User: The target is the PIN family toxin component of a toxin-antitoxin system from Betaproteobacteria.

Target sequence: MVPSRAAGNKAVSEYPLAQAGEGWGEGGDGSNSVLNMTRLVIDTNVLVSALIFKDSRHLPLREAWQQKRITPLMSIATYRELKHVLGYPMFKLEDHQITEAVALIGPYIEWVAIDADRAATLPKCSDRDDQKFLQVAMCGGAAALLSYDRALLKMKRGLPFPVLKPEVWTATAFG

Starting minibinder: MRRRRVSPRMREEFDRLIRQLSRYSPHDPYLRRLLENLESMGIEALGLDRRFFRFMRRLLRQYQR

All structures and binding changes here are computed predictions, not measurements.

Binder Asn37 touches target Met90 and Lys92, while binder Arg58 forms salt bridges with target Asp43, Asp130 and Asp149. Would Asn37Tyr/Arg58Val be preferred over the starting design?

Expert: No, the starting design is predicted to bind far better. The variant cannot be placed reliably on the target. Removing a positive charge from an acidic pocket is a plausible cause, but either substitution could be responsible.

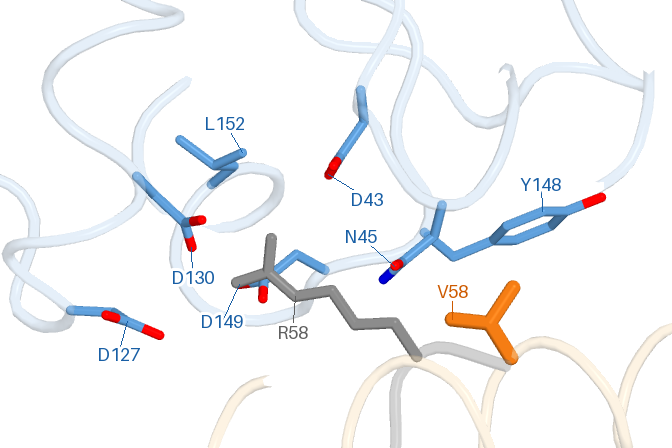
Arg58Val near target Asp43, Asp130 and Asp149, with the old side chain gray, the new one orange and target residues blue. Dashes in these pictures mark polar contacts in a single prediction; some don't hold up in repeat predictions, and the text doesn't count them.

User: Binder Arg61, in helix 3, only grazes target Tyr148 and Arg150. Would Arg61Pro outcompete the incumbent?

Expert: No, it is expected to lose by a wide margin. Proline still brushes target Tyr148, but it lacks the backbone NH that a helix uses for hydrogen bonding, so it probably distorts this interface helix.

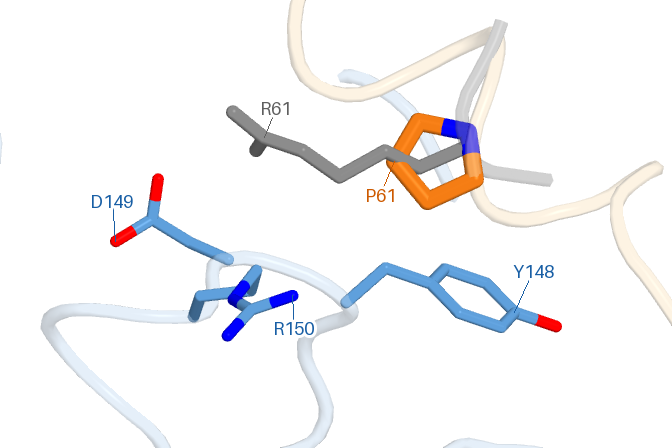
Arg61Pro beside target Tyr148, Asp149 and Arg150.

User: Asn37Tyr/Arg58Glu again replaces the binder's contacts with target Met90 and the aspartate pocket. Is that a gain, a loss or neutral?

Expert: A large predicted loss, with no dependable bound arrangement. The target's aspartates would likely repel glutamate, although Asn37Tyr, shared with the earlier pair, could also be at fault.

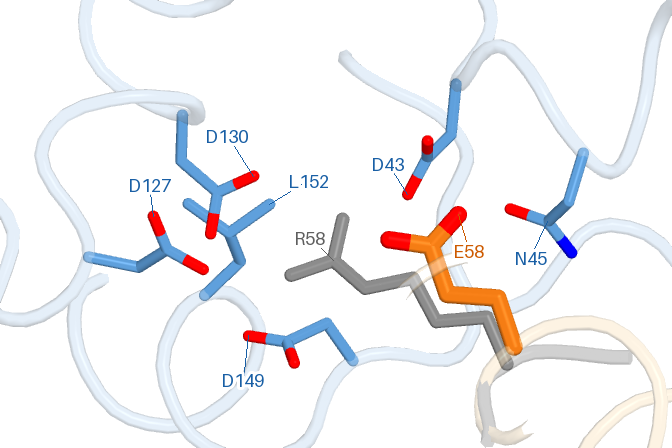
Arg58Glu, overlaid on the earlier design's pose, near target Asp43, Asp130 and Asp149.

User: The binder's terminal Arg65 lightly contacts target Lys165 and Glu167. What does Arg65Lys do?

Expert: It leaves modelled binding about unchanged and is not kept. Lysine finds no lasting partner, which suggests those glancing contacts matter little.

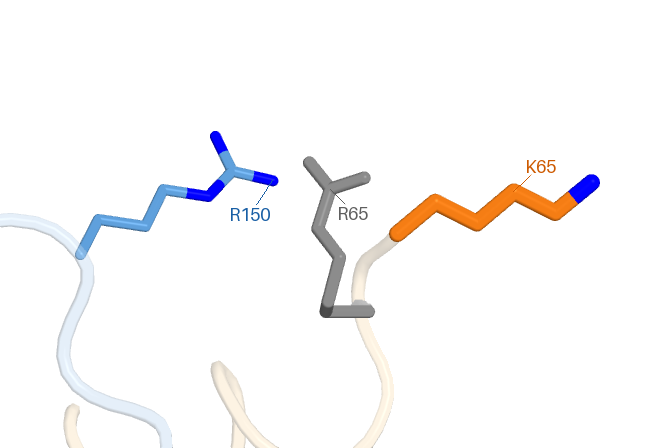
Arg65Lys near target Arg150, with the old binder overlaid on the new pose.

User: Arg58Lys changes only the binder residue bridging target Asp43, Asp130 and Asp149. Claim: it is predicted to beat the incumbent. Agree or disagree?

Expert: Agree, its computed binding is better, and it becomes the incumbent. Lysine keeps the bridges to target Asp43 and Asp130 and rests against Asn45 and Asp149. Its compact charged tip may fit this pocket more comfortably than arginine's broad one.

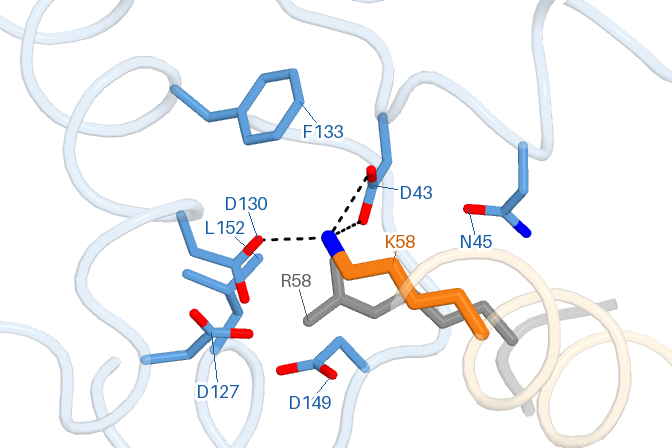
Arg58Lys among target Asp43, Asn45, Asp130 and Asp149.

User: Binder Phe55, in helix 3, nestles among target Asn45, Val85, Tyr88, Met90 and Phe91. Is binding expected to improve with Phe55Leu?

Expert: No, it is predicted to be far worse. Leucine reaches the same residues, but probably fills this largely hydrophobic pocket less completely, and it has no ring to set against the target's aromatics.

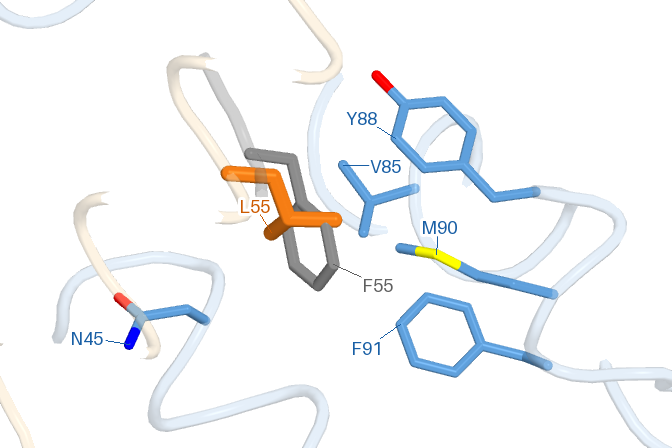
Phe55Leu among target Val85, Tyr88, Met90 and Phe91.

User: Binder Tyr30, in helix 2, lies against target Phe53 and Lys54, and binder Arg50, in helix 3, pairs with target Asp129. Would Tyr30Phe/Arg50Phe be preferred?

Expert: No, the predictions strongly favor the incumbent. Binder Phe30 settles against target Ile52, Phe53 and Phe91, while binder Phe50 has no stable partner. Binder Arg54 also loses its bridge to target Glu81. Weaker charge pairing may explain the drop, though neither substitution is isolated.

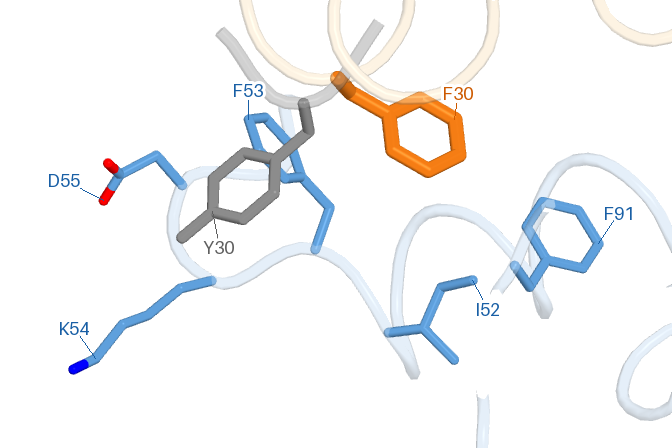
Tyr30Phe beside target Ile52, Phe53, Lys54 and Phe91.

User: In helix 3, binder Phe52 contacts target Tyr88 and Met90, and binder Arg61 now leans on target Arg150. Would Phe52Leu/Arg61Lys outcompete the incumbent?

Expert: No, it is expected to lose heavily. Leucine keeps both partners and hydrogen-bonds through its backbone to target Tyr88, while lysine moves from the like-charged target Arg150 to Tyr148. These contacts do not explain the loss.

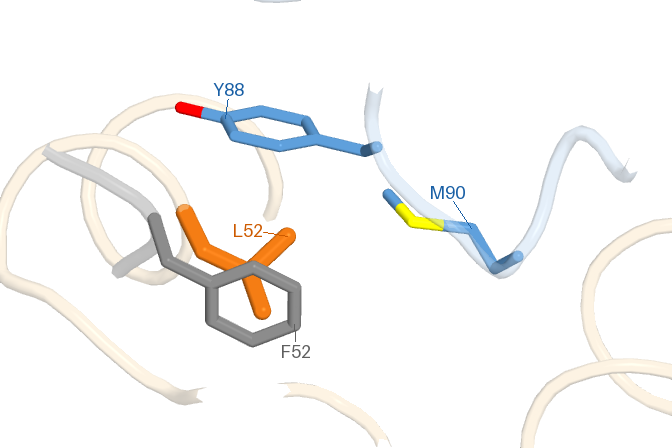
Phe52Leu against target Tyr88 and Met90.

User: In helix 2, binder Tyr30 touches target Phe53 and Lys54, and binder Leu34 touches target Met90 and Phe91. How would you label Tyr30Asp/Leu34Val: gain, loss or neutral?

Expert: A predicted gain, and both substitutions carry forward. Aspartate hydrogen-bonds to the backbone of target Lys54 and Asp55, and valine sits against target Phe53 and Phe91. A carboxylate suits a loop's exposed NH groups, and smaller side chains may let the helix settle closer, but the credit belongs to the pair.

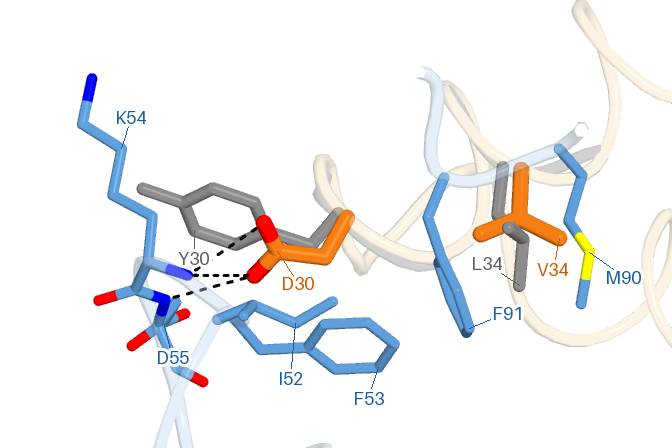
Tyr30Asp/Leu34Val near target Phe53, Lys54, Asp55 and Phe91.

User: Binder Phe55 now contacts target Asn45, Val48, Val85, Tyr88 and Phe91. Does this incumbent fare better with Phe55Leu?

Expert: No, modelled binding is again far worse, this time without a trustworthy pose. The pocket appears to need the larger aromatic side chain in both backgrounds.

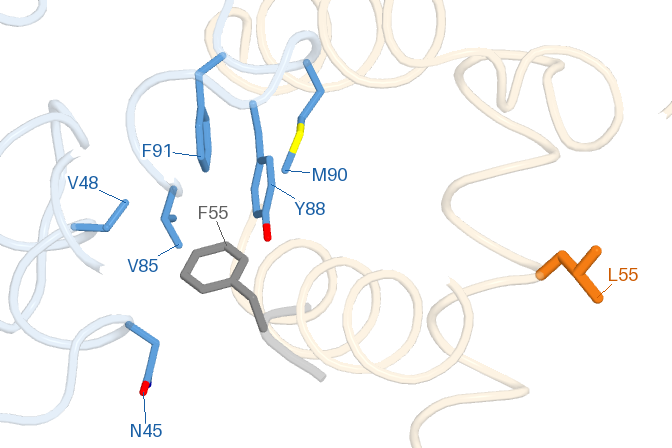
Phe55Leu, overlaid on the earlier design's pose, among target Val48, Val85, Tyr88 and Phe91.

User: Binder loop residues Asp28 and Ala45 have no persistent contact with the target. Would Asp28Phe/Ala45Glu be preferred?

Expert: Yes, it is predicted to bind better and becomes the incumbent. Phenylalanine only skims target Asp55, and glutamate only skims target Pro89, so direct contacts explain little. Removing a negative charge near target Asp55 might help, but either substitution could be the source.

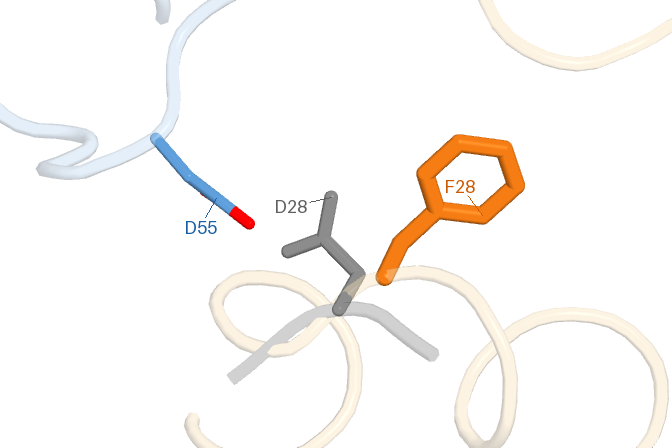
Asp28Phe near target Asp55.

User: Binder Phe52 rests on target Tyr88 and Met90, with a backbone hydrogen bond to the former. Would Phe52Leu alone outcompete the incumbent?

Expert: Plausibly not; they are modelled as evenly matched, so phenylalanine stays. Leucine preserves those contacts, suggesting a ring is unnecessary here. That casts suspicion on Arg61Lys in the earlier pair, although the background has since changed.

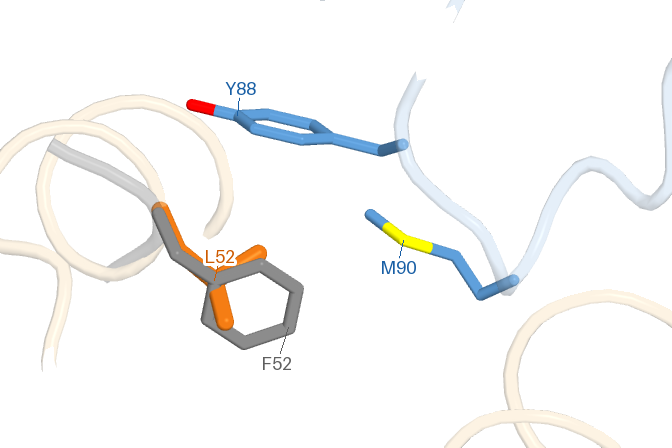
Phe52Leu beside target Tyr88 and Met90.

User: Binder Leu59, in helix 3, touches target Asn45 and Phe53. Is Leu59Phe a gain, a loss or neutral?

Expert: A predicted loss. The ring keeps both partners, but binder Phe55 loses touch with target Val48, and binder Lys58 loses its backbone hydrogen bond to target Asn45. The extra bulk may nudge the helix out of place.

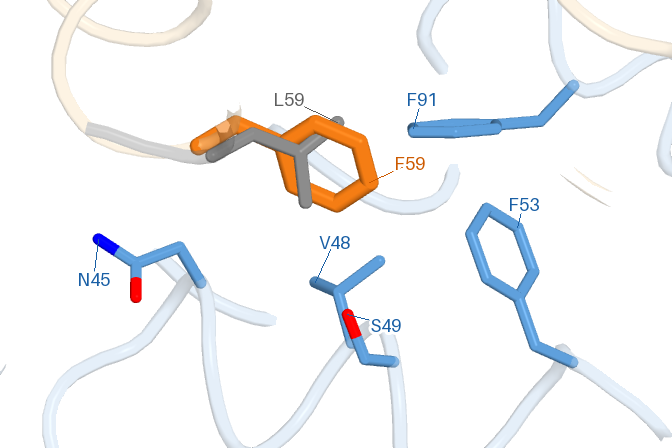
Leu59Phe near target Asn45, Val48 and Phe53.

User: Binder Arg54, in helix 3, forms salt bridges with target Glu81, Asp127 and Asp130. Explain what Arg54Glu does.

Expert: It impairs computed binding. The bridges vanish and glutamate sits close to target Asp127, probably replacing attraction with repulsion.

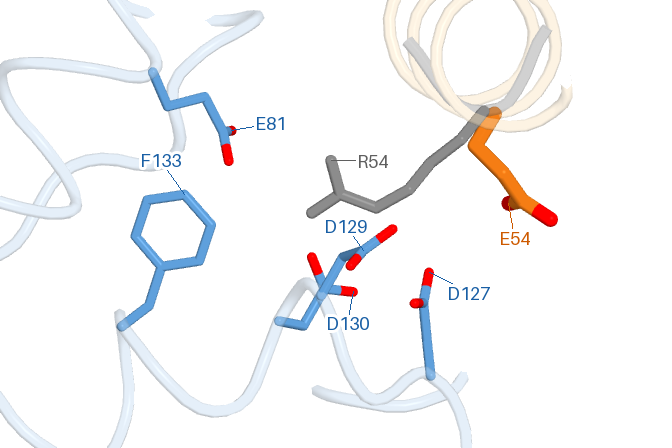
Arg54Glu facing target Glu81, Asp127, Asp129 and Asp130.

User: Binder Leu46, in a loop, just brushes target Pro89, while binder Arg54 engages that acidic patch. Claim: the predictions put Leu46Phe/Arg54His ahead of the incumbent. Agree or disagree?

Expert: Disagree; predicted binding is about equal, and the incumbent stays. Phenylalanine also just brushes target Pro89. Histidine hydrogen-bonds to target Asp127 and Asp130, which may compensate for the missing salt bridges.

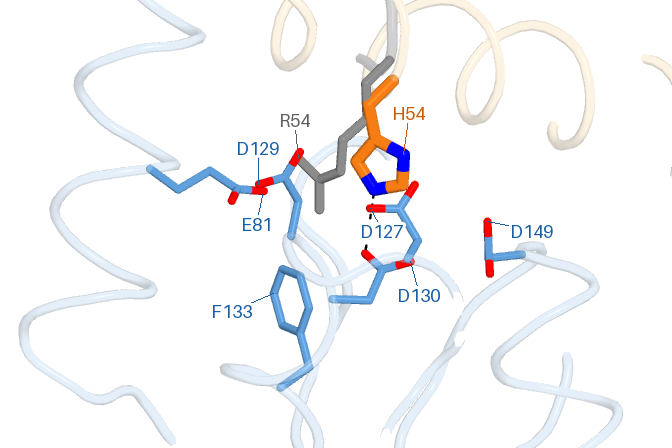
Arg54His beside target Asp127, Asp129 and Asp130.

User: Leu46Phe/Arg54Gly replaces the same binder residues, by target Pro89 and the acidic patch. Is binding expected to be better?

Expert: No, it is predicted to be worse. Neither new residue holds a contact with the target. Only position 54 differs from the previous variant, so the loss likely reflects its missing polar contacts, glycine's tendency to loosen helices, or both.

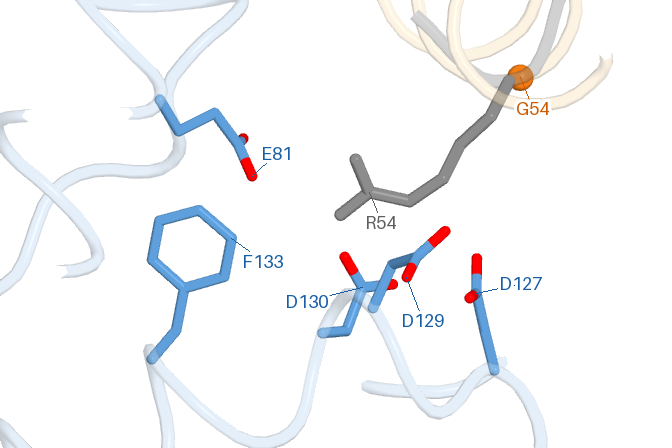
Arg54Gly opposite target Glu81, Asp127 and Asp130.

User: Binder Asp30 touches target Phe53 and hydrogen-bonds to the backbone of target Lys54 and Asp55, while binder Leu46 grazes target Pro89. Would Asp30Lys/Leu46Met be preferred?

Expert: No, the incumbent is predicted to bind far better. Lysine retains only the contact with target Phe53, and methionine scarcely reaches target Met90. Lysine cannot accept those hydrogen bonds, which seem to matter more than complementing the charge of target Asp55, though Leu46Met may contribute.

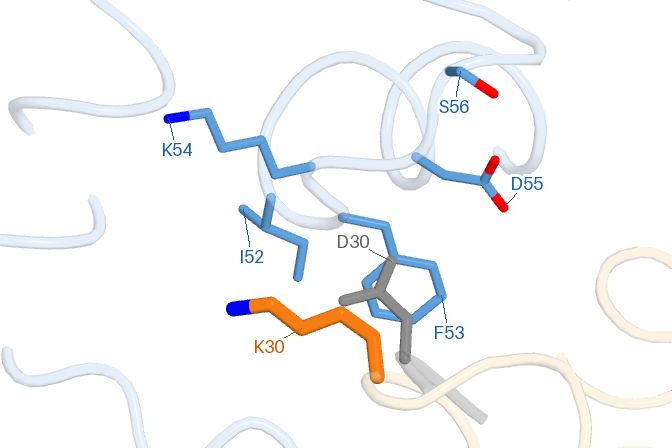
Asp30Lys beside target Phe53, Lys54 and Asp55.

User: In helix 3, binder Arg51 touches target His84 and bonds through its backbone to target Tyr88. Binder Tyr63 skims target Ser49, Phe53 and Arg57. Would Arg51Lys/Tyr63Phe outcompete the incumbent?

Expert: Plausibly not; they look level in the predictions, and neither substitution is kept. Lysine switches to a salt bridge with target Asp129, perhaps an even trade, and phenylalanine remains at the fringe of target Phe53 and Arg57.

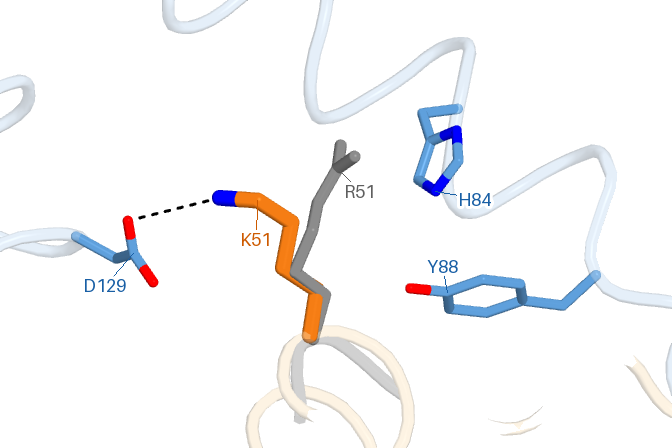
Arg51Lys near target His84, Tyr88 and Asp129.

User: Which design is best overall, and what does this target want from a binder?

Expert: The best carries Asp28Phe/Tyr30Asp/Leu34Val/Ala45Glu/Arg58Lys. Its interface is confidently modelled, and it is predicted to bind far better than the starting design.

Final sequence: MRRRRVSPRMREEFDRLIRQLSRYSPHFPDLRRVLENLESMGIEELGLDRRFFRFMRKLLRQYQR

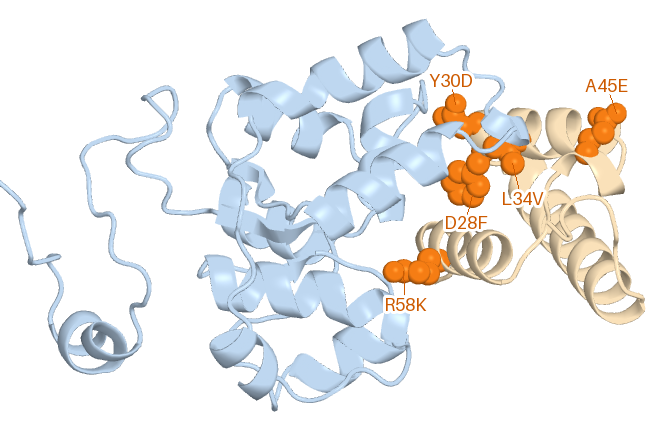
The final complex, with the target pale blue, the binder pale orange and side chains that differ from the start as orange spheres.

The predictions favor a helix 3 that serves both a hydrophobic pocket and an acidic patch. Binder Phe55 supplies the ring for the pocket around target Val85, Tyr88 and Phe91. Nearby, binder position 52 accepts phenylalanine or leucine, while 59 prefers leucine. Facing the acids, lysine is favored over arginine at binder position 58, and 54 wants a side chain that can bond to carboxylates, such as arginine or histidine.

On helix 2, the favored pairing is binder Asp30, reaching the backbone of target Lys54 and Asp55, with binder Val34 against target Phe53 and Phe91. The binder's loop residues Phe28 and Glu45 are also favored together, for unclear reasons.

The predictions argue against leucine at binder position 55, phenylalanine at 59, glutamate or glycine at 54, and proline at 61. With less certainty, because the substitutions come in pairs, they also discourage lysine at 30 or 61, tyrosine at 37, and removing the positive charge at 50 or 58.